The target is ribosome-binding factor A from an Erysipelotrichia bacterium.

Target sequence: MSLKKERLQSEILRHLTLIIRDDVKDSSVGYVTVTDVILNNDSSIAKVYVTFLDKYNKDEYRLAALNKAKGLIRSKLSKKLTIRKCPEIIFVLDTSLQKANRIDEIISQLNKEEEK

Starting minibinder: MSKKTLKELKQLQKEIHRDMDALDRFFDKASKKLKKKGKFSKKENREFFKEFFRLYKKKNAKFERFDELLKQ

Co-folded model of the target and the binder:
């Protein structure tokens, strides 16, 4: 991944963190932490990984509320990115659990191969 | 894959689960505090985000190292 793309991902993360905290007034979104931003190859789409603090509501409902606000959020982001084309925004849940489960599966498979 | 590499992968697996458990405990404490207070102050939000990202980066570095070793 190029240094220019990595810098843009970090810039988007910083702006989205502030926009979501300060400008999204819908309480159904709850407390949101942006954990990562991954741009596709031509930077036309940004996957924005999030986690939610509030455990009272299932993450699906909070994510749906956040995605309902993505037009507003993208509009505010585009004003911060000045001379760059603003990517489409897709909010998705943080994948740490899926990654950990995949690691467990890999180790399990490697253990079986060593035992032979 | 070498025995040394497999041993390091297993150690990373253990550390990743430990770091995820630490994040879960941090979130549980923060969630209980939020329920009691209703919302966080500006200072409390800064402190929450600072500690969250410290723990999150620690965990993510291990995911990255695991992927690096697996590709060797």
């Amino acid at each position: 991944m190029s240094l220019k793309k990595e810098r843009l991902q970090s810039e988007i993360l910083r702006h989205l963190t502030l926009i979501i905290r300060d400008d999204v007034k819908d309480s159904s979104v709850g407390y949101v932490t942006v954990t990562d931003v991954i741009l596709n190859n031509d930077s036309s789409i940004a996957k924005v990984y999030v986690t939610f603090l509030d455990k009272y509501n299932k993450d699906e409902y909070r994510l749906a509320a956040l995605n309902k606000a993505k037009g507003l959020i993208r509009s505010k982001l585009s004003k911060k990115l000045t001379i760059r084309k603003c990517p489409e925004i897709i909010f998705v849940l943080d994948t740490s659990l899926q990654k950990a489960n995949r690691i467990d599966e890999i180790i399990s498979q490697l253990n079986k191969e060593e035992e032979k | 894959m070498s025995k040394k590499t497999l041993k390091e992968l297993k150690q990373l697996q253990k550390e990743i689960h430990r770091d995820m458990d630490a994040l879960d405990r941090f979130f549980d404490k923060a969630s209980k505090k939020l329920k009691k207070k209703g919302k966080f102050s500006k200072k409390e939000n800064r402190e929450f985000f600072k500690e969250f990202f410290r723990l999150y980066k620690k965990k993510n570095a291990k995911f990255e190292r695991f992927d690096e070793l697996l590709k060797q």

All structures and binding effects described here come from computer prediction, not laboratory measurement.

## Candidate 1: L34M

L34M is predicted to bind worse than the starting design. Methionine rests against target Y31 just as leucine does, but nearby binder A30 loses touch with target L53. The more flexible side chain may support this patch less well.

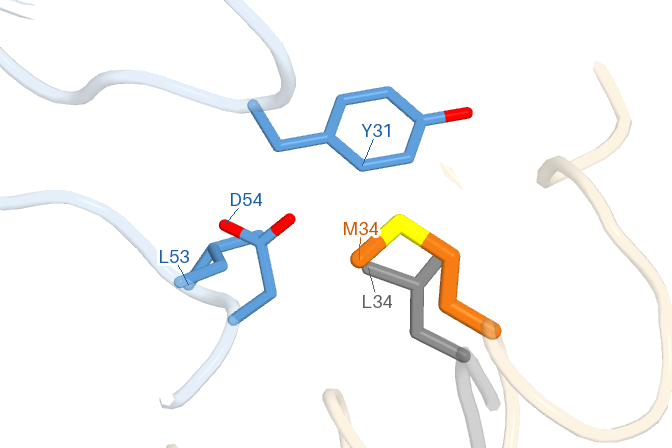
L34M near target Y31 and L53, with the old side chain gray, the new one orange and target residues blue. Each close-up shows one of several predicted models, with close polar atoms joined by dashes; the text counts only contacts that most of the models share.

## Candidate 2: D28I, L34N, F52K

These substitutions leave predicted affinity about level. The binder shifts, giving up position 28's salt bridge to target K55 and some packing on target L53. Lysine 52 trades phenylalanine's packing for hydrogen bonds to target T17, T33 and the V34 backbone, which may offset those losses.

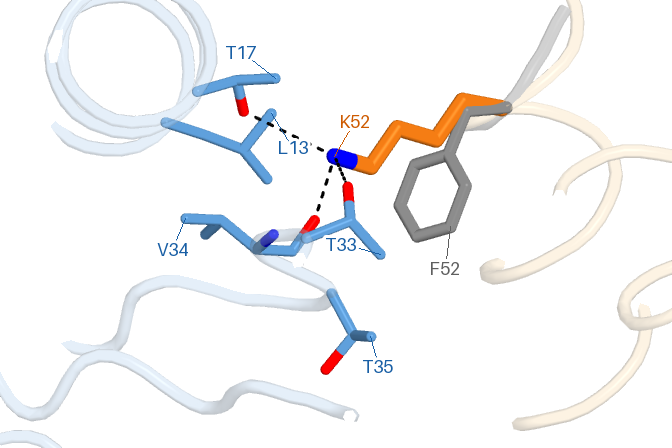
F52K near target T17, T33 and V34, with the old binder laid onto the new pose.

## Candidate 3: L9E, F66W

With L9E and F66W, predicted affinity falls sharply, and no reliable binding arrangement emerges. In the starting design, binder F66 lies against target I103, I106 and I107, while binder L9 grazes I107 and L110. Either a charge or a larger ring could disturb this hydrophobic face.

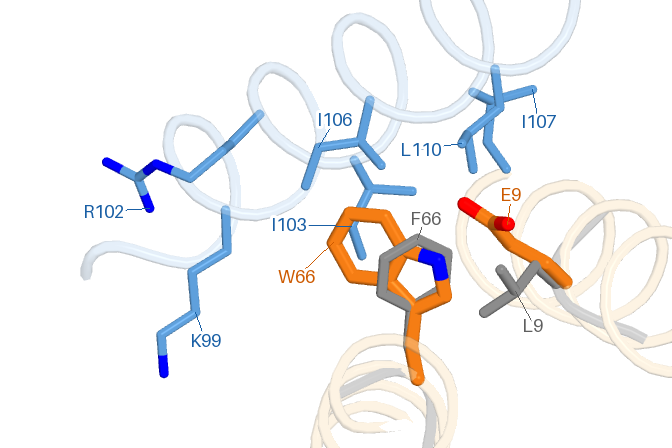
F66W and L9E near target I103, I106, I107 and L110, with the variant laid onto the earlier pose.

## Candidate 4: K32D, F53Y

This pair is predicted to improve binding, and it becomes the best design so far. Binder position 32 makes no lasting contact either way. On the second helix, F53 only brushes the target, whereas tyrosine packs against target V34 and hydrogen-bonds to its backbone. That bond is a plausible source of the gain, though neither substitution is tested alone.

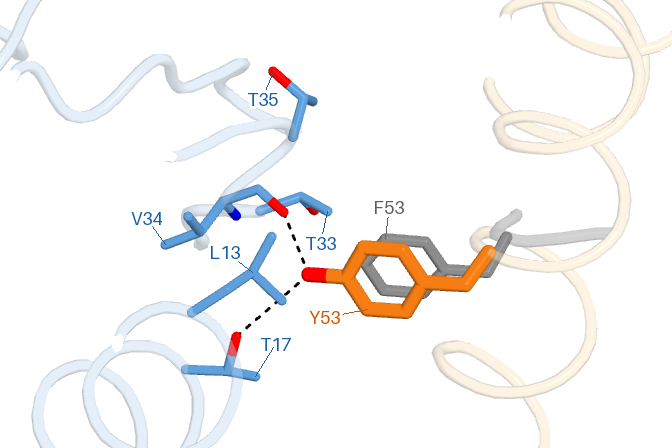
F53Y beside target T33, V34 and T35.

## Candidate 5: F63K

F63K is a far poorer predicted binder, and the model cannot place it with confidence. Binder F63 normally nestles among S96, K99, A100 and I103 on a target helix. Lysine probably fails by bringing a charge into that snug site, close to the target's own K99.

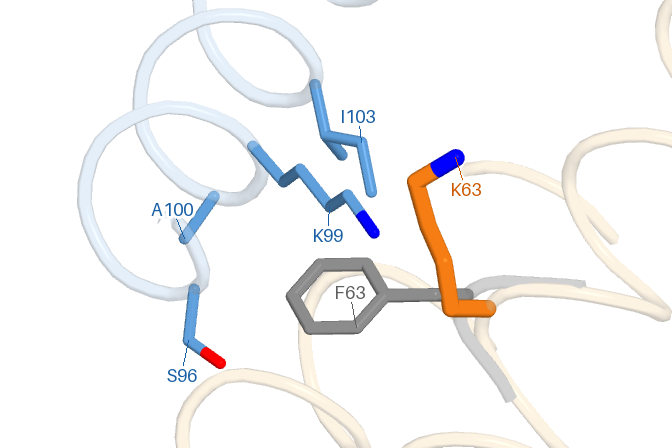
F63K near target S96, K99, A100 and I103, with the variant laid onto the earlier pose.

## Candidate 6: F52A, K59I, F63Y

Together these are predicted to impair binding severely, leaving no dependable pose. Alanine removes the ring covering target T33 and T35, isoleucine cannot keep lysine's hydrogen bond to target S96, and tyrosine adds a hydroxyl at binder position 63. Any of them could contribute.

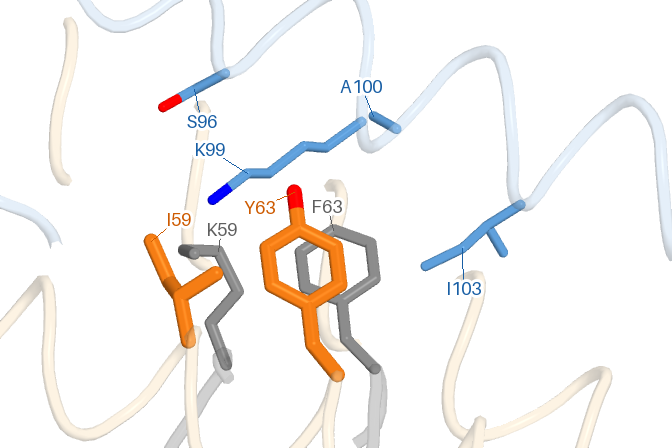
F63Y and K59I near target S96, K99, A100 and I103.

## Candidate 7: K42R, N45W

Predicted affinity barely moves with K42R and N45W. Binder R42 gains a salt bridge to target D22 but also approaches the like-charged R21. Tryptophan 45 spreads over target R21, Y31 and L53, giving up asparagine's hydrogen bond to Y31. With other contacts lost, the trade appears even.

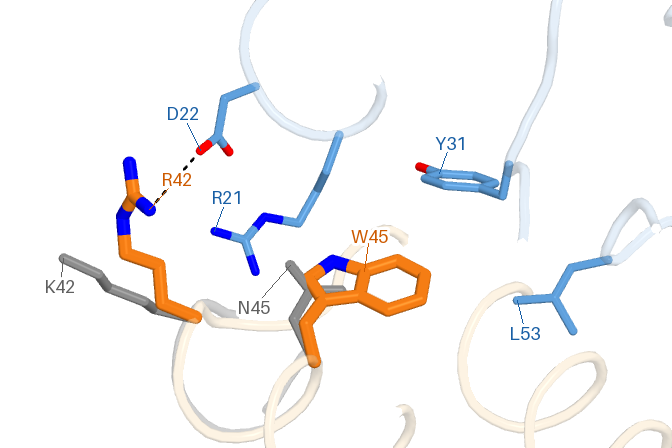
N45W and K42R near target R21, D22, Y31 and L53.

## Candidate 8: K10R, S31A, K35E

This candidate is predicted to bind better, and all its substitutions carry forward. Arginine 10 keeps lysine's contacts with target I107 and N111 and forms a salt bridge to E114. Alanine 31 packs on target K55 as well as L53, and glutamate 35 hydrogen-bonds to target Y56. Binder D32 also takes over from D28 as the partner of target K55. The gain may be shared between both ends of the first helix.

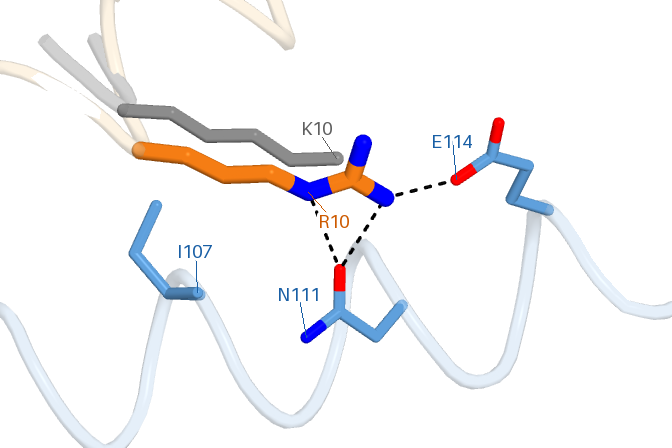
K10R beside target I107, N111 and E114.

## Candidate 9: A31W, K59L, F63Y

Predicted affinity drops steeply with this set. Tryptophan 31 covers more of the target loop from L53 to Y56, but leucine 59 lets go of target S96. Tyrosine 63 bonds to the S96 backbone while losing target A100. Disruption along this target helix may outweigh the added loop contact.

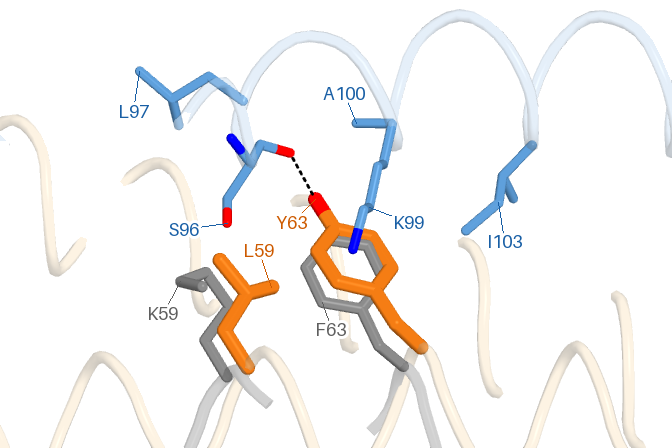
F63Y and K59L near target S96, K99, A100 and I103.

## Candidate 10: R10K, K36R, F40L

The result is a poorer predicted binder. Lysine 10 retains arginine's partners, and binder position 36 stays clear of the target. In the binder's loop, leucine 40 keeps target Y31 but loses L53, and binder N45 stops packing on Y31. Thinner packing there is a possible cause.

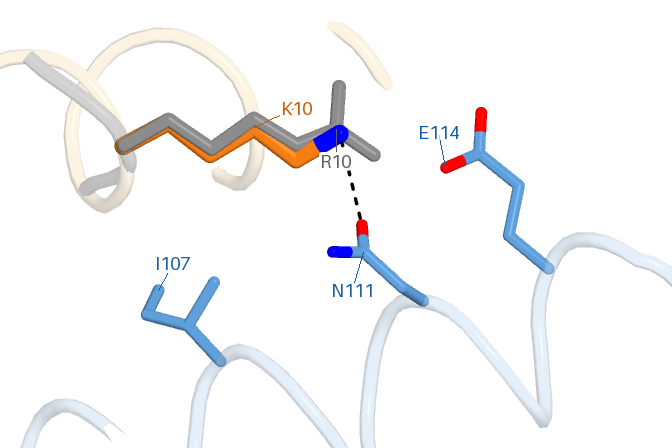
R10K beside target I107, N111 and E114.

## Candidate 11: F27K

F27K raises predicted affinity and joins the best design so far. Phenylalanine at this first-helix position simply packs on target T51 and L53. Lysine still lies along L53, while hydrogen-bonding to target T51 and the backbone of target F52. It seems to suit this strand by offering both a hydrocarbon stem and a polar tip.

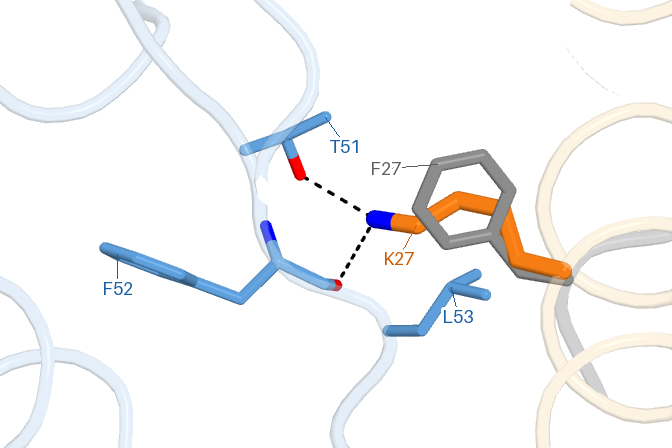
F27K beside target T51, F52 and L53.

## Candidate 12: R10E, F48E

With these glutamates, the design is predicted to bind much worse. Binder E10 still reaches target I107 and N111, but it loses the salt bridge to E114, which it probably repels. Binder E48 abandons the packing on target Y31 and L53. Both losses could matter.

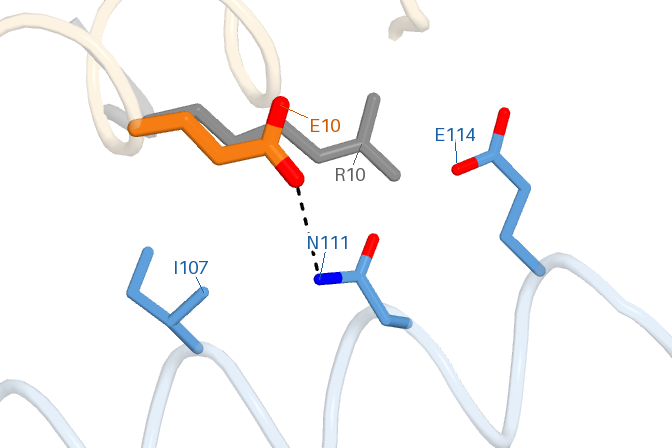
R10E beside target I107, N111 and E114.

## Candidate 13: F48Y, F49L

These make no appreciable difference to predicted binding. Tyrosine 48 preserves the packing on target Y31 and L53, while leucine 49 only skims target T17, Y31 and T33. Binder F40 regains target L53, perhaps compensating.

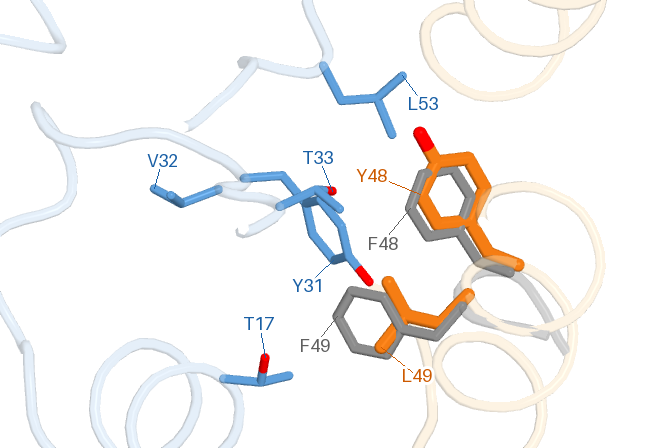
F49L and F48Y near target T17, Y31, T33 and L53.

## Candidate 14: F63M

Predicted affinity holds steady with F63M, so phenylalanine stays. Methionine keeps target S96, K99 and A100, although it loses I103. Set beside the lysine result, this suggests that the site wants a sizeable nonpolar side chain, not necessarily a ring.

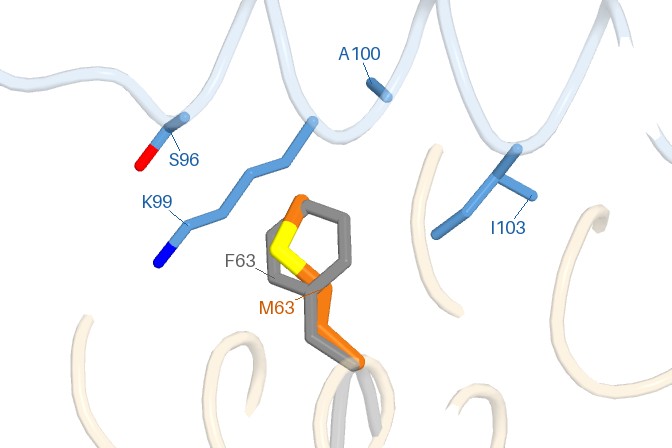
F63M among target S96, K99, A100 and I103.

## Candidate 15: F40V, F52Q, F63A

Shrinking these phenylalanines is predicted to impair binding greatly. Valine 40 holds target Y31 and adds a backbone hydrogen bond. Glutamine 52 bonds to target T33 but loses T35 and T51, and alanine 63 touches only target K99. The new polar contacts apparently cannot replace so much packing.

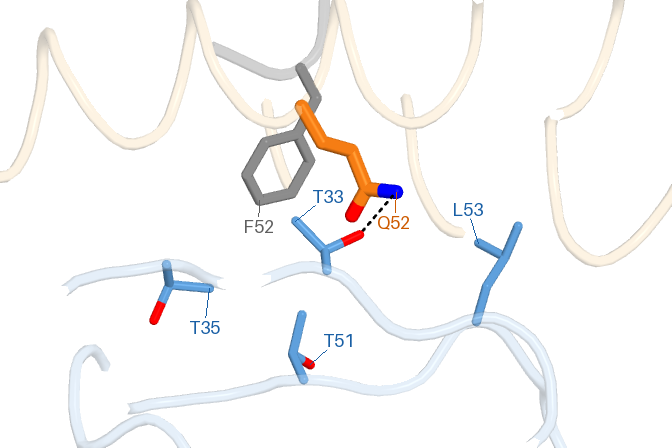
F52Q near target T33, T35 and T51.

## Candidate 16: F40L, Y53G, Y56H

Predicted affinity falls with this combination. Leucine 40 stays on target Y31, but glycine 53 forfeits the hydrogen bond to the target V34 backbone and may loosen its own helix. Histidine 56 keeps target T35 and loses D94. The missing tyrosine contacts are a likely explanation.

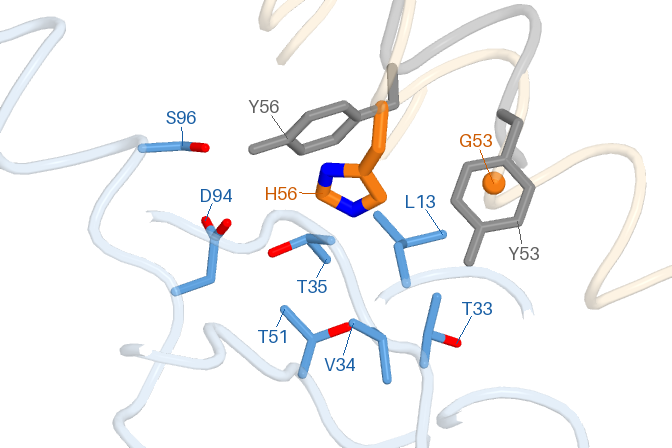
Y56H and Y53G near target V34, T35 and D94.

## Candidate 17: R10K, D32K, Y53F

Undoing these earlier substitutions leaves predicted binding roughly unchanged. The salt bridges to target E114 and K55 disappear, as does the bond to the target V34 backbone, while binder F53 packs on target T33 and T35. The contacts do not explain why this costs so little, but none of these bonds seems essential here.

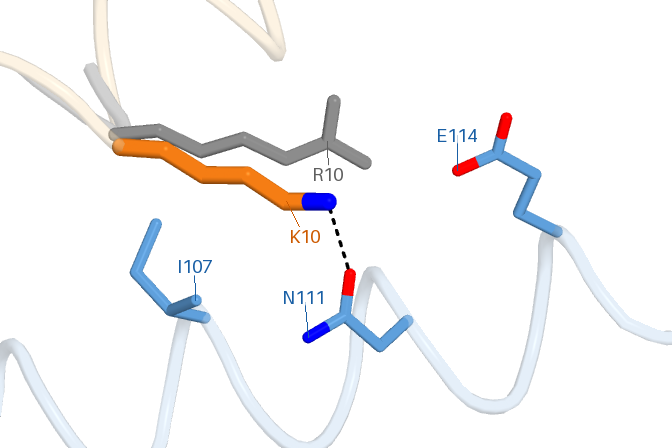
R10K near target I107, N111 and E114.

## Candidate 18: L9I, A30Y, F63W

This set is predicted to bind worse. Isoleucine 9 settles on target I107, and tyrosine 30 keeps target L53. Tryptophan 63 holds target K99 and I103 but loses S96 and A100. It may be too bulky, although its effect is not isolated.

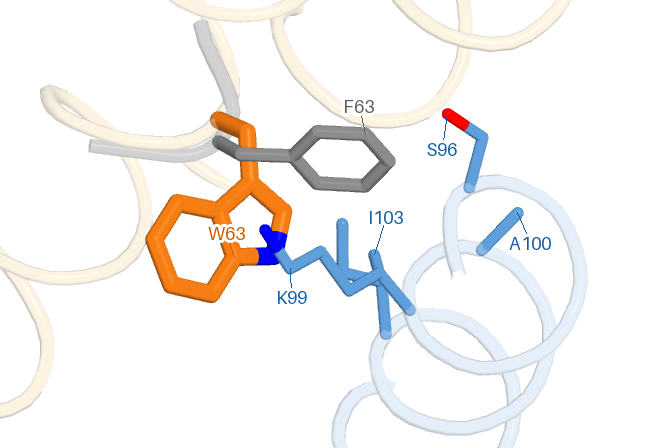
F63W near target S96, K99, A100 and I103.

## What this target wants

The best design overall is candidate 11, carrying K10R, F27K, S31A, K32D, K35E and F53Y. It is predicted to bind far better than the start, with a confidently modelled interface.

Final sequence: MSKKTLKELRQLQKEIHRDMDALDRFKDKAADKLEKKGKFSKKENREFFKEFYRLYKKKNAKFERFDELLKQ

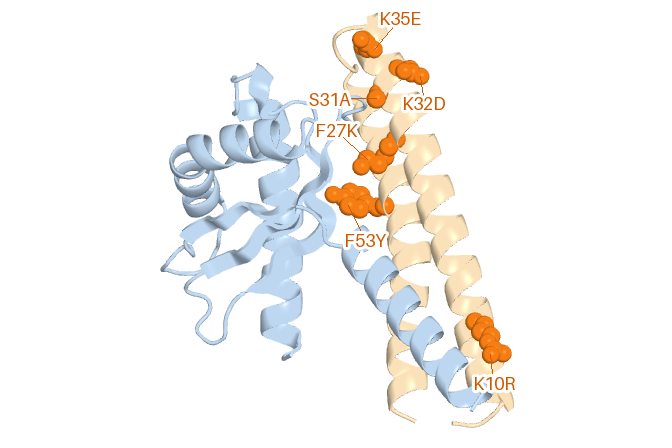
The final complex, with the target pale blue, the binder pale orange and side chains that differ from the start as orange spheres.

Along the target helix from S96 to E114, the predictions favor nonpolar packing from binder F63 and F66. Methionine can substitute at 63, but lysine is strongly disfavored, and every candidate with tyrosine, tryptophan or alanine there does worse, always alongside other changes. They also favor keeping binder K59 against target S96, and arginine or lysine at position 10, facing target E114.

Across the target's strands and loops, the predictions favor aromatic side chains at binder positions 40, 48, 52 and 56, and leucine over methionine at 34. Lysine at 52 is tolerated in one combination with a shifted pose. Polar groups are favored where they reach the strands without sacrificing much packing: most clearly binder K27, and less certainly binder Y53 and, at the target's K55 loop, binder D32.

The changes to avoid, by these predictions, are those that hollow out the main packing sites or put charge against hydrophobic patches, such as target Y31 and L53 opposite binder position 48. Extra bulk alone earns no predicted gain.